# Editing an antibody Fv against a winged helix-turn-helix protein

The target is a winged helix-turn-helix domain-containing protein from Paraburkholderia, possibly just one domain of it: MNDETLAWIAATVKESPRVHGIESDHWTNARLRIVLRRRLGVEYSRRYVWEIATRAGVADLLTKLRS

The starting binder is an antibody Fv: VH: QVQLQQSGAELARPGASVKLSCKASGYTFTVAFFQWLKQRPGQGLEWIGAINLGNGITKFTQKFKDKATLTADKSSTTAYMQLSSLASEDSAVYYCARDGLTLPGFAYWGQGTTLTVSS VL: QAVVTQESALTTSPGETVTLTCRSSTGAVTDENWPNWVQEKPDHLFTGLIGGTSNRIPGVPARFSGSLIGDKAALIITGAQTEDEAIYFCALFYTNYWVFGGGTKLTVL

Numbering runs sequentially along each chain, without an antibody numbering scheme. All structures and binding outcomes here come from prediction, not experiment.

The target site includes helical residues Glu4, Thr5, Trp8, Arg18 to His20, Ile34 and Arg37 to Leu40, with loop residues Glu15, Gly21 to Glu23, Gly41 and Val42. Initially, target Arg39 forms a salt bridge with heavy-chain Asp99 and hydrogen bonds with the backbones of heavy-chain Val31, Gly100 and Leu101. Light-chain Trp34 rests against target Gly21 and Arg38.

Each mutant is compared with the parent sequence, meaning the best design up to that point.

## Heavy-chain F33S and T102Y

The mutant with heavy-chain F33S and T102Y is predicted to bind far more weakly than the parent sequence, and is dropped. In the parent, Phe33 in CDR-H1 covers target Arg39, Leu40 and Gly41, while Thr102 in CDR-H3 touches target Val19 and His20. The mutant cannot be placed reliably on the target. Losing the phenyl ring may be costly, but neither edit is isolated.

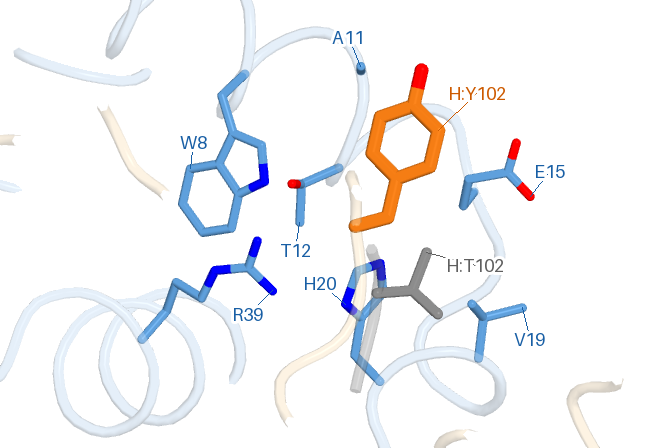
Heavy-chain T102Y, with the old side chain gray, the new one orange, and target residues including Glu15, Val19 and His20 blue. Each close-up shows one of several predicted models, with close polar atoms joined by dashes; the discussion ignores those that don't recur across predictions.

## Heavy-chain V31L and light-chain T95I

According to the prediction, heavy-chain V31L with light-chain T95I binds worse than the parent sequence, so neither is kept. Val31 in CDR-H1 lies against target Trp8, and Thr95 in CDR-L3 only grazes target Arg37. No dependable pose emerges for the mutant, so there are no new contacts to explain the decline.

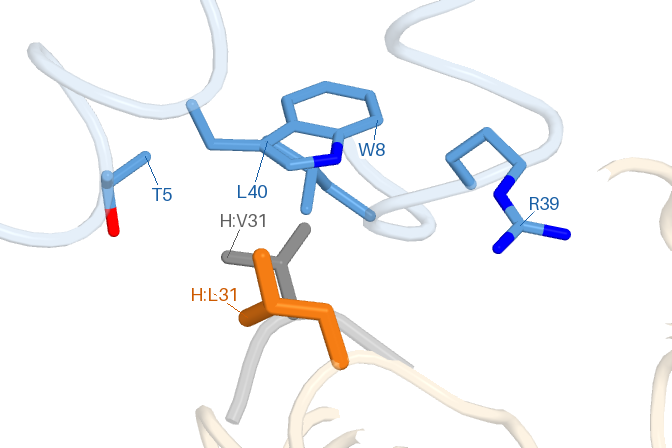
Heavy-chain V31L with target Thr5, Trp8, Arg39 and Leu40.

## Heavy-chain T102R

Our calculations indicate that heavy-chain T102R strongly favors complex formation. Threonine hydrogen-bonds to the backbone of target Val19. Arginine gives up that bond, keeps the packing against target Val19 and His20, and reaches Glu15 to form a salt bridge. Pairing a long, positive side chain with this acidic loop residue probably explains the gain, even though heavy-chain Phe29 leaves target Trp8. This mutant becomes the parent sequence.

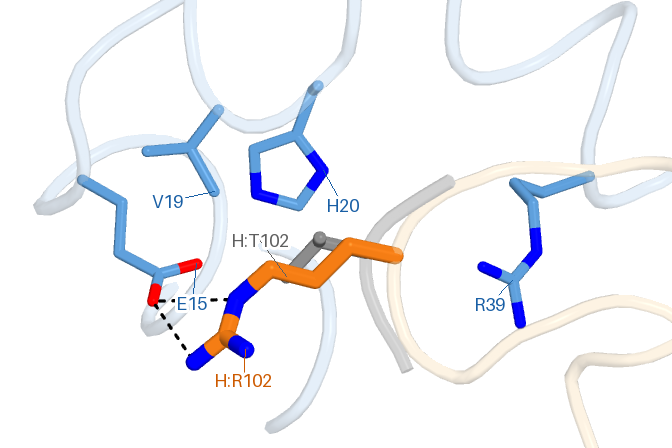
Heavy-chain T102R with target Glu15, Val19, His20 and Arg39.

## Heavy-chain V31I and light-chain W34P

Against the parent sequence, heavy-chain V31I with light-chain W34P is predicted to bind tighter. Isoleucine keeps valine's contacts with target Thr5, Trp8 and Arg39 and adds Leu40. Proline in CDR-L1 retains target Arg38 but loses Gly21. Nearby, light-chain Asp31 gains a hydrogen bond to the backbone of target Glu23, while light-chain Glu32 loses a salt bridge to target Arg37. Isoleucine's extra nonpolar surface may help, though the credit cannot be divided. Both edits carry forward.

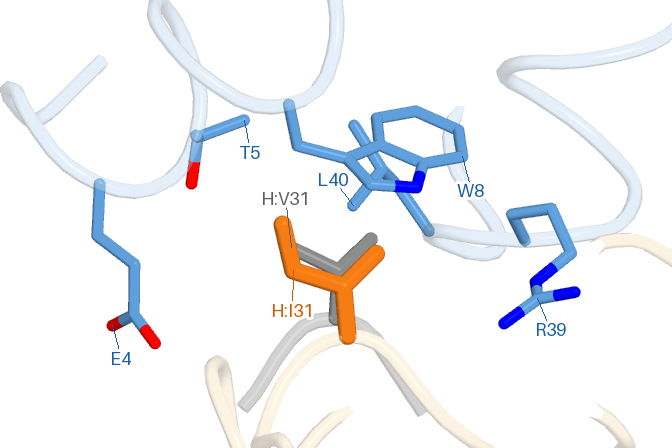
Heavy-chain V31I with target Thr5, Trp8, Arg39 and Leu40.

## Heavy-chain L101K and light-chain P34F

The prediction has heavy-chain L101K with light-chain P34F binding better than the parent sequence. Lysine in CDR-H3 simply preserves leucine's backbone hydrogen bond to target Arg39. Phenylalanine extends beyond proline's contact with target Arg38 to Gly21, Ile22 and Ile34, and heavy-chain Asp99 gains a salt bridge to target Arg38. An aromatic ring plausibly suits those nonpolar isoleucines, although the lysine may also contribute. Both edits are kept.

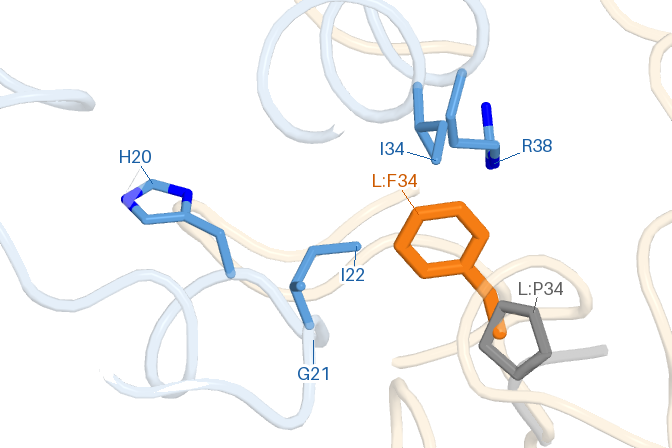
Light-chain P34F with target Gly21, Ile22, Ile34 and Arg38.

## Light-chain F93W

Our calculations indicate that light-chain F93W is roughly neutral toward complex formation. Either ring at this CDR-L3 position lies against target Arg38. The larger indole finds no new partner, and an added contact between heavy-chain Ile57 and target Gly41 brings no evident benefit. Phenylalanine stays.

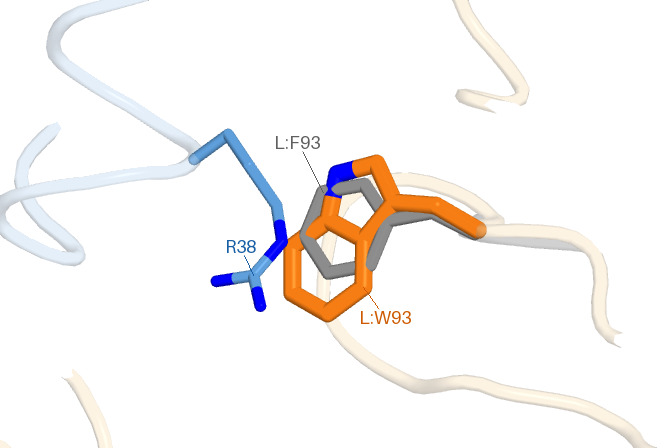
Light-chain F93W with target Arg38.

## Heavy-chain T30S

The heavy-chain T30S mutant and the parent sequence are predicted to bind about equally. Threonine and serine both offer a hydroxyl from CDR-H1, and both hydrogen-bond to target Glu4, suggesting that threonine's methyl group matters little. The parent is unchanged.

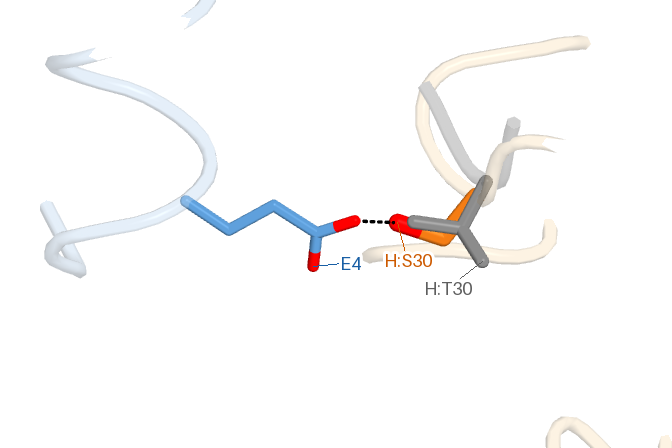
Heavy-chain T30S with target Glu4.

## Heavy-chain I31F

According to the prediction, heavy-chain I31F binds worse than the parent sequence. Phenylalanine touches target Glu4, Thr5, Trp8 and Leu40, but lacks isoleucine's backbone hydrogen bond to target Arg39. The ring may push the loop out of position, at a cost that broader packing does not repay. Isoleucine stays.

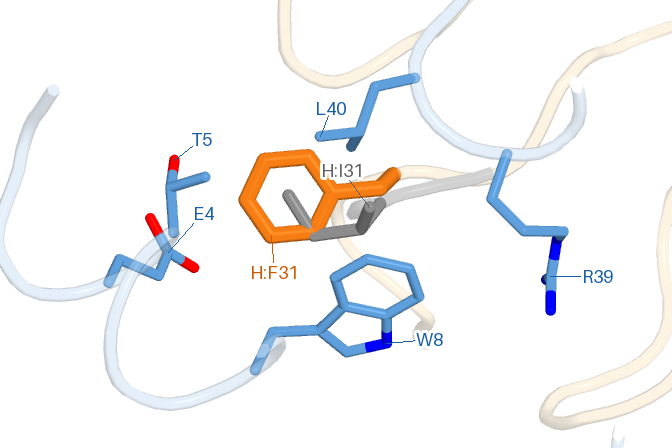
Heavy-chain I31F with target Glu4, Thr5, Trp8, Arg39 and Leu40.

## Heavy-chain I31W and D99E

Together, heavy-chain I31W and D99E are computed to strongly disfavor complex formation, and are discarded. Tryptophan spreads over target Glu4, Trp8, Arg39 and Leu40 but, like phenylalanine, loses the backbone hydrogen bond. In CDR-H3, aspartate forms salt bridges with target Arg38 and Arg39, whereas glutamate pairs only with Arg39. Heavy-chain Lys59 also lets go of target Gly41. Both the bulky ring and the longer acid could be responsible, since conserving charge need not conserve geometry.

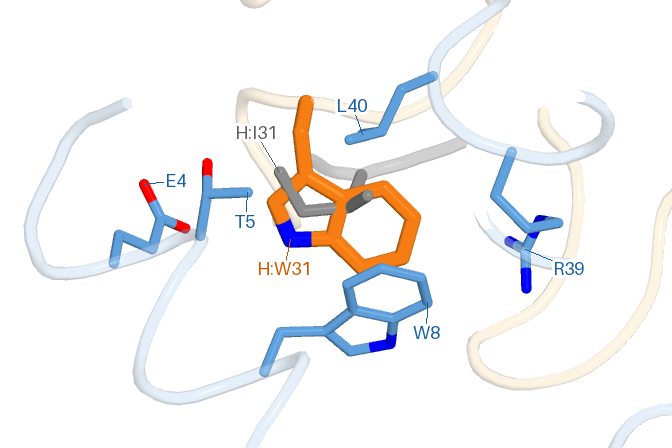
Heavy-chain I31W with target Glu4, Trp8, Arg39 and Leu40.

## Heavy-chain F29L and light-chain F93W

Heavy-chain F29L with light-chain F93W is expected to bind much like the parent sequence. In CDR-H1, phenylalanine only brushes target Arg39, and leucine only brushes target Trp8 and Arg39. The light-chain tryptophan again preserves packing against target Arg38. Such small contact changes fit the neutral result, and neither edit is adopted from this mutant.

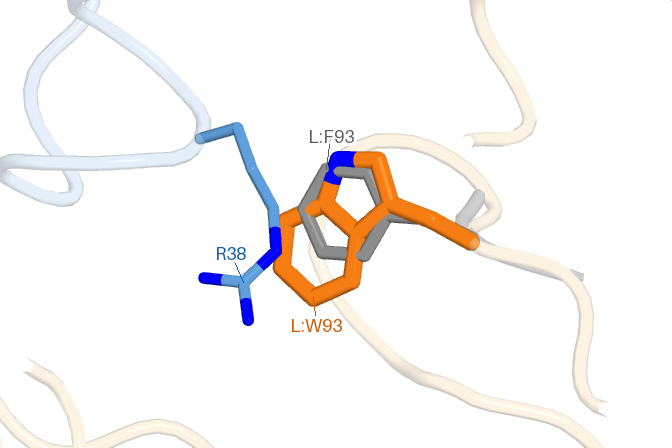
Light-chain F93W beside target Arg38.

## Heavy-chain G100N

The prediction has heavy-chain G100N binding worse than the parent sequence. This CDR-H3 position keeps its backbone hydrogen bond to target Arg39, but target Arg38 loses its salt bridge with heavy-chain Asp99 and its packing with heavy-chain Phe33 and light-chain Trp98. Glycine may permit a loop shape that an added side chain disturbs, so the cost appears at neighboring residues. Glycine stays.

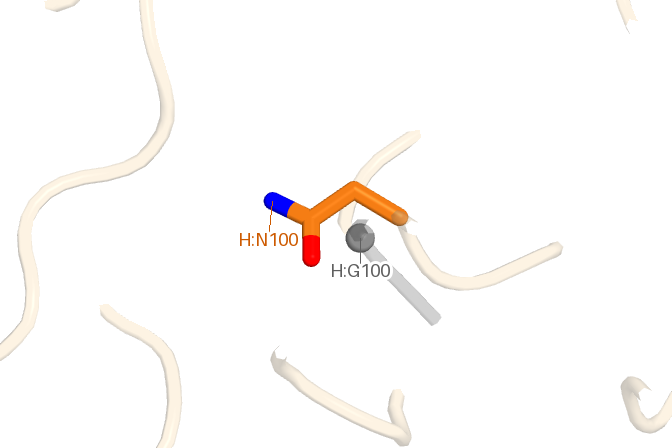
Heavy-chain G100N, with no target residue near enough to be drawn.

## Heavy-chain F29L and A107I

Our calculations indicate that heavy-chain F29L with A107I favors complex formation, and both enter the parent sequence. Leucine makes only glancing contact with target Glu4, Trp8 and Arg39, and position 107 in CDR-H3 has no lasting target contact before or after. Elsewhere, the backbone of heavy-chain Lys101 gains a hydrogen bond to target Trp8, and heavy-chain Asp99 settles against target Arg39.

The edited residues' own contacts do not explain the gain. Since F29L is neutral alongside light-chain F93W, an indirect effect of A107I on the loop is plausible, but that edit is not tested alone.

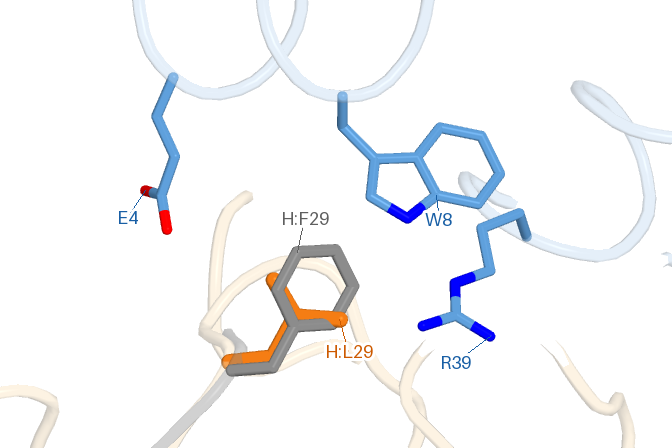
Heavy-chain F29L with target Glu4, Trp8 and Arg39.

## Heavy-chain F33L and light-chain E32Q

Compared with the parent sequence, heavy-chain F33L with light-chain E32Q is predicted to bind about the same. Leucine trades phenylalanine's packing across target Arg39 to Gly41 for faint contact with Arg38 and Arg39, and heavy-chain Ile31 loses its backbone hydrogen bond. Glutamine in CDR-L1 rests on target Ile34, as glutamate does. The contacts leave it unclear why these losses are tolerated. Neither edit is kept.

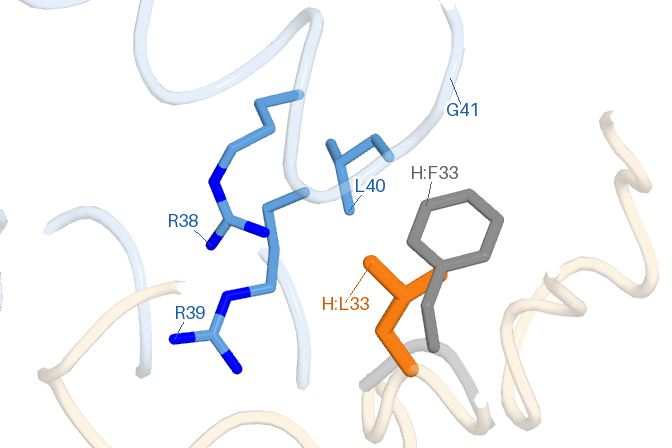
Heavy-chain F33L with target Arg38, Arg39, Leu40 and Gly41.

## Heavy-chain F33Y and light-chain G52Y

According to the prediction, heavy-chain F33Y with light-chain G52Y binds far worse than the parent sequence. In the parent, heavy-chain Phe33 lies across target Arg39 to Gly41, and Gly52 in CDR-L2 skims target Gly21 and Glu23. The mutant yields no trustworthy arrangement. Either the added hydroxyl or the large ring replacing glycine could crowd the interface. Both edits are dropped.

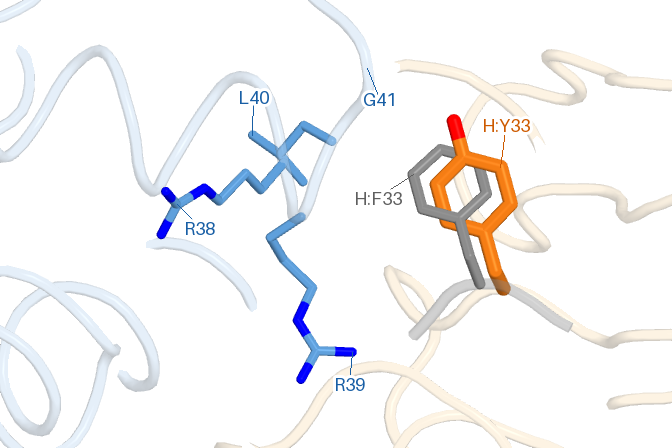
Heavy-chain F33Y with target Arg38, Arg39, Leu40 and Gly41.

## Heavy-chain I31K and light-chain T53Q

In our calculations, heavy-chain I31K with light-chain T53Q disfavors complex formation, so the parent sequence stands. Lysine keeps the backbone bond to target Arg39 and adds a salt bridge to target Glu4. Glutamine in CDR-L2 adds a hydrogen bond to target Glu23, which threonine only touches. However, heavy-chain Thr30 and Asp99 lose packing against target Glu4 and Arg39, respectively, and heavy-chain Lys101 loses its bond to target Trp8. The new polar contacts may not offset these losses and the cost of shedding water.

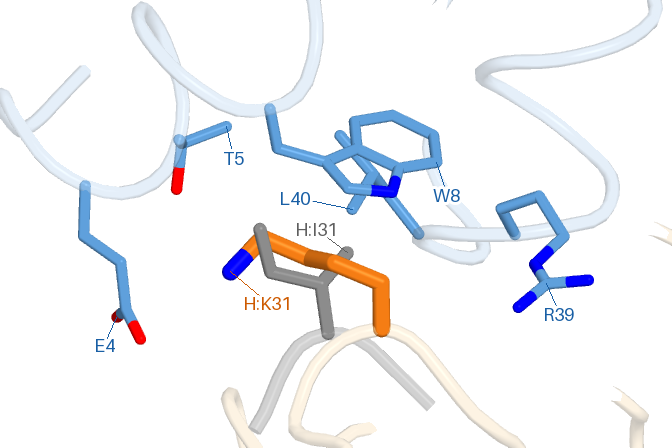
Heavy-chain I31K with target Glu4, Thr5, Trp8, Arg39 and Leu40.

## Heavy-chain L29S

Heavy-chain L29S is predicted to bind about as well as the parent sequence. Leucine grazes target Glu4, Trp8 and Arg39, while serine grazes only Glu4. Tolerance of a small polar residue suggests that this side chain contributes little to the interface. Leucine stays.

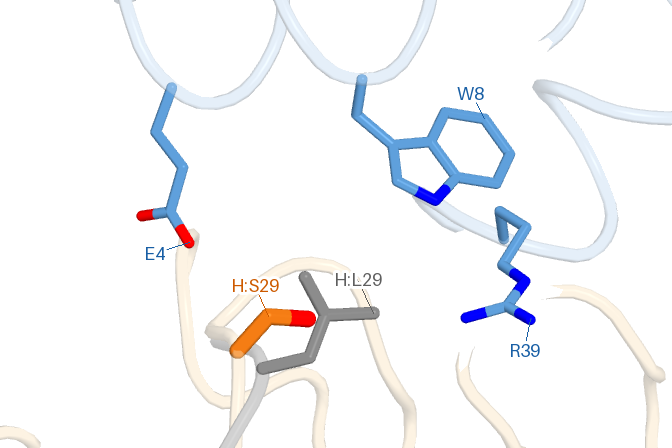
Heavy-chain L29S with target Glu4, Trp8 and Arg39.

## The accumulated edits

The best design is the mutant that adds heavy-chain F29L and A107I. It also carries heavy-chain V31I, L101K and T102R, plus light-chain W34F, reached by way of proline. It is predicted to bind far better than the start, with a confidently modelled interface.

Its sequence is: VH: QVQLQQSGAELARPGASVKLSCKASGYTLTIAFFQWLKQRPGQGLEWIGAINLGNGITKFTQKFKDKATLTADKSSTTAYMQLSSLASEDSAVYYCARDGKRLPGFIYWGQGTTLTVSS VL: QAVVTQESALTTSPGETVTLTCRSSTGAVTDENFPNWVQEKPDHLFTGLIGGTSNRIPGVPARFSGSLIGDKAALIITGAQTEDEAIYFCALFYTNYWVFGGGTKLTVL

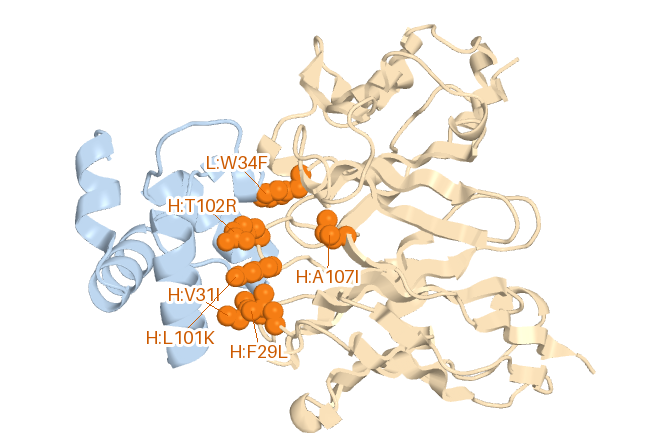
The final complex, with the target pale blue, the binder pale orange, and side chains that differ from the start as orange spheres.

## What this target wants from a binder

The predictions favor an interface built around target Arg38 and Arg39. Heavy-chain Asp99 supplies a short acidic side chain, the backbones of heavy-chain positions 31, 100 and 101 hydrogen-bond to Arg39, and heavy-chain Asn52 and Asn55 engage the nearby target backbone. The clearest single gain comes from arginine at heavy-chain 102, paired with target Glu15.

They also favor a compact, beta-branched residue such as isoleucine at heavy-chain 31, against target Trp8, and phenylalanine at light-chain 34, against target Ile22 and Ile34, though both arrive in paired edits. Heavy-chain 33 accommodates phenylalanine or leucine, heavy-chain 30 threonine or serine, and light-chain 93 phenylalanine or tryptophan. Heavy-chain 29 is permissive.

The predictions argue against an aromatic ring at heavy-chain 31 and against replacing heavy-chain Gly100 with asparagine. With less certainty, because the edits come in pairs, they discourage leucine or lysine at heavy-chain 31, serine or tyrosine at heavy-chain 33, glutamate at heavy-chain 99 and tyrosine at light-chain 52. Overall, they favor adding complementary charge and nonpolar packing while preserving the polar network around the target's arginines.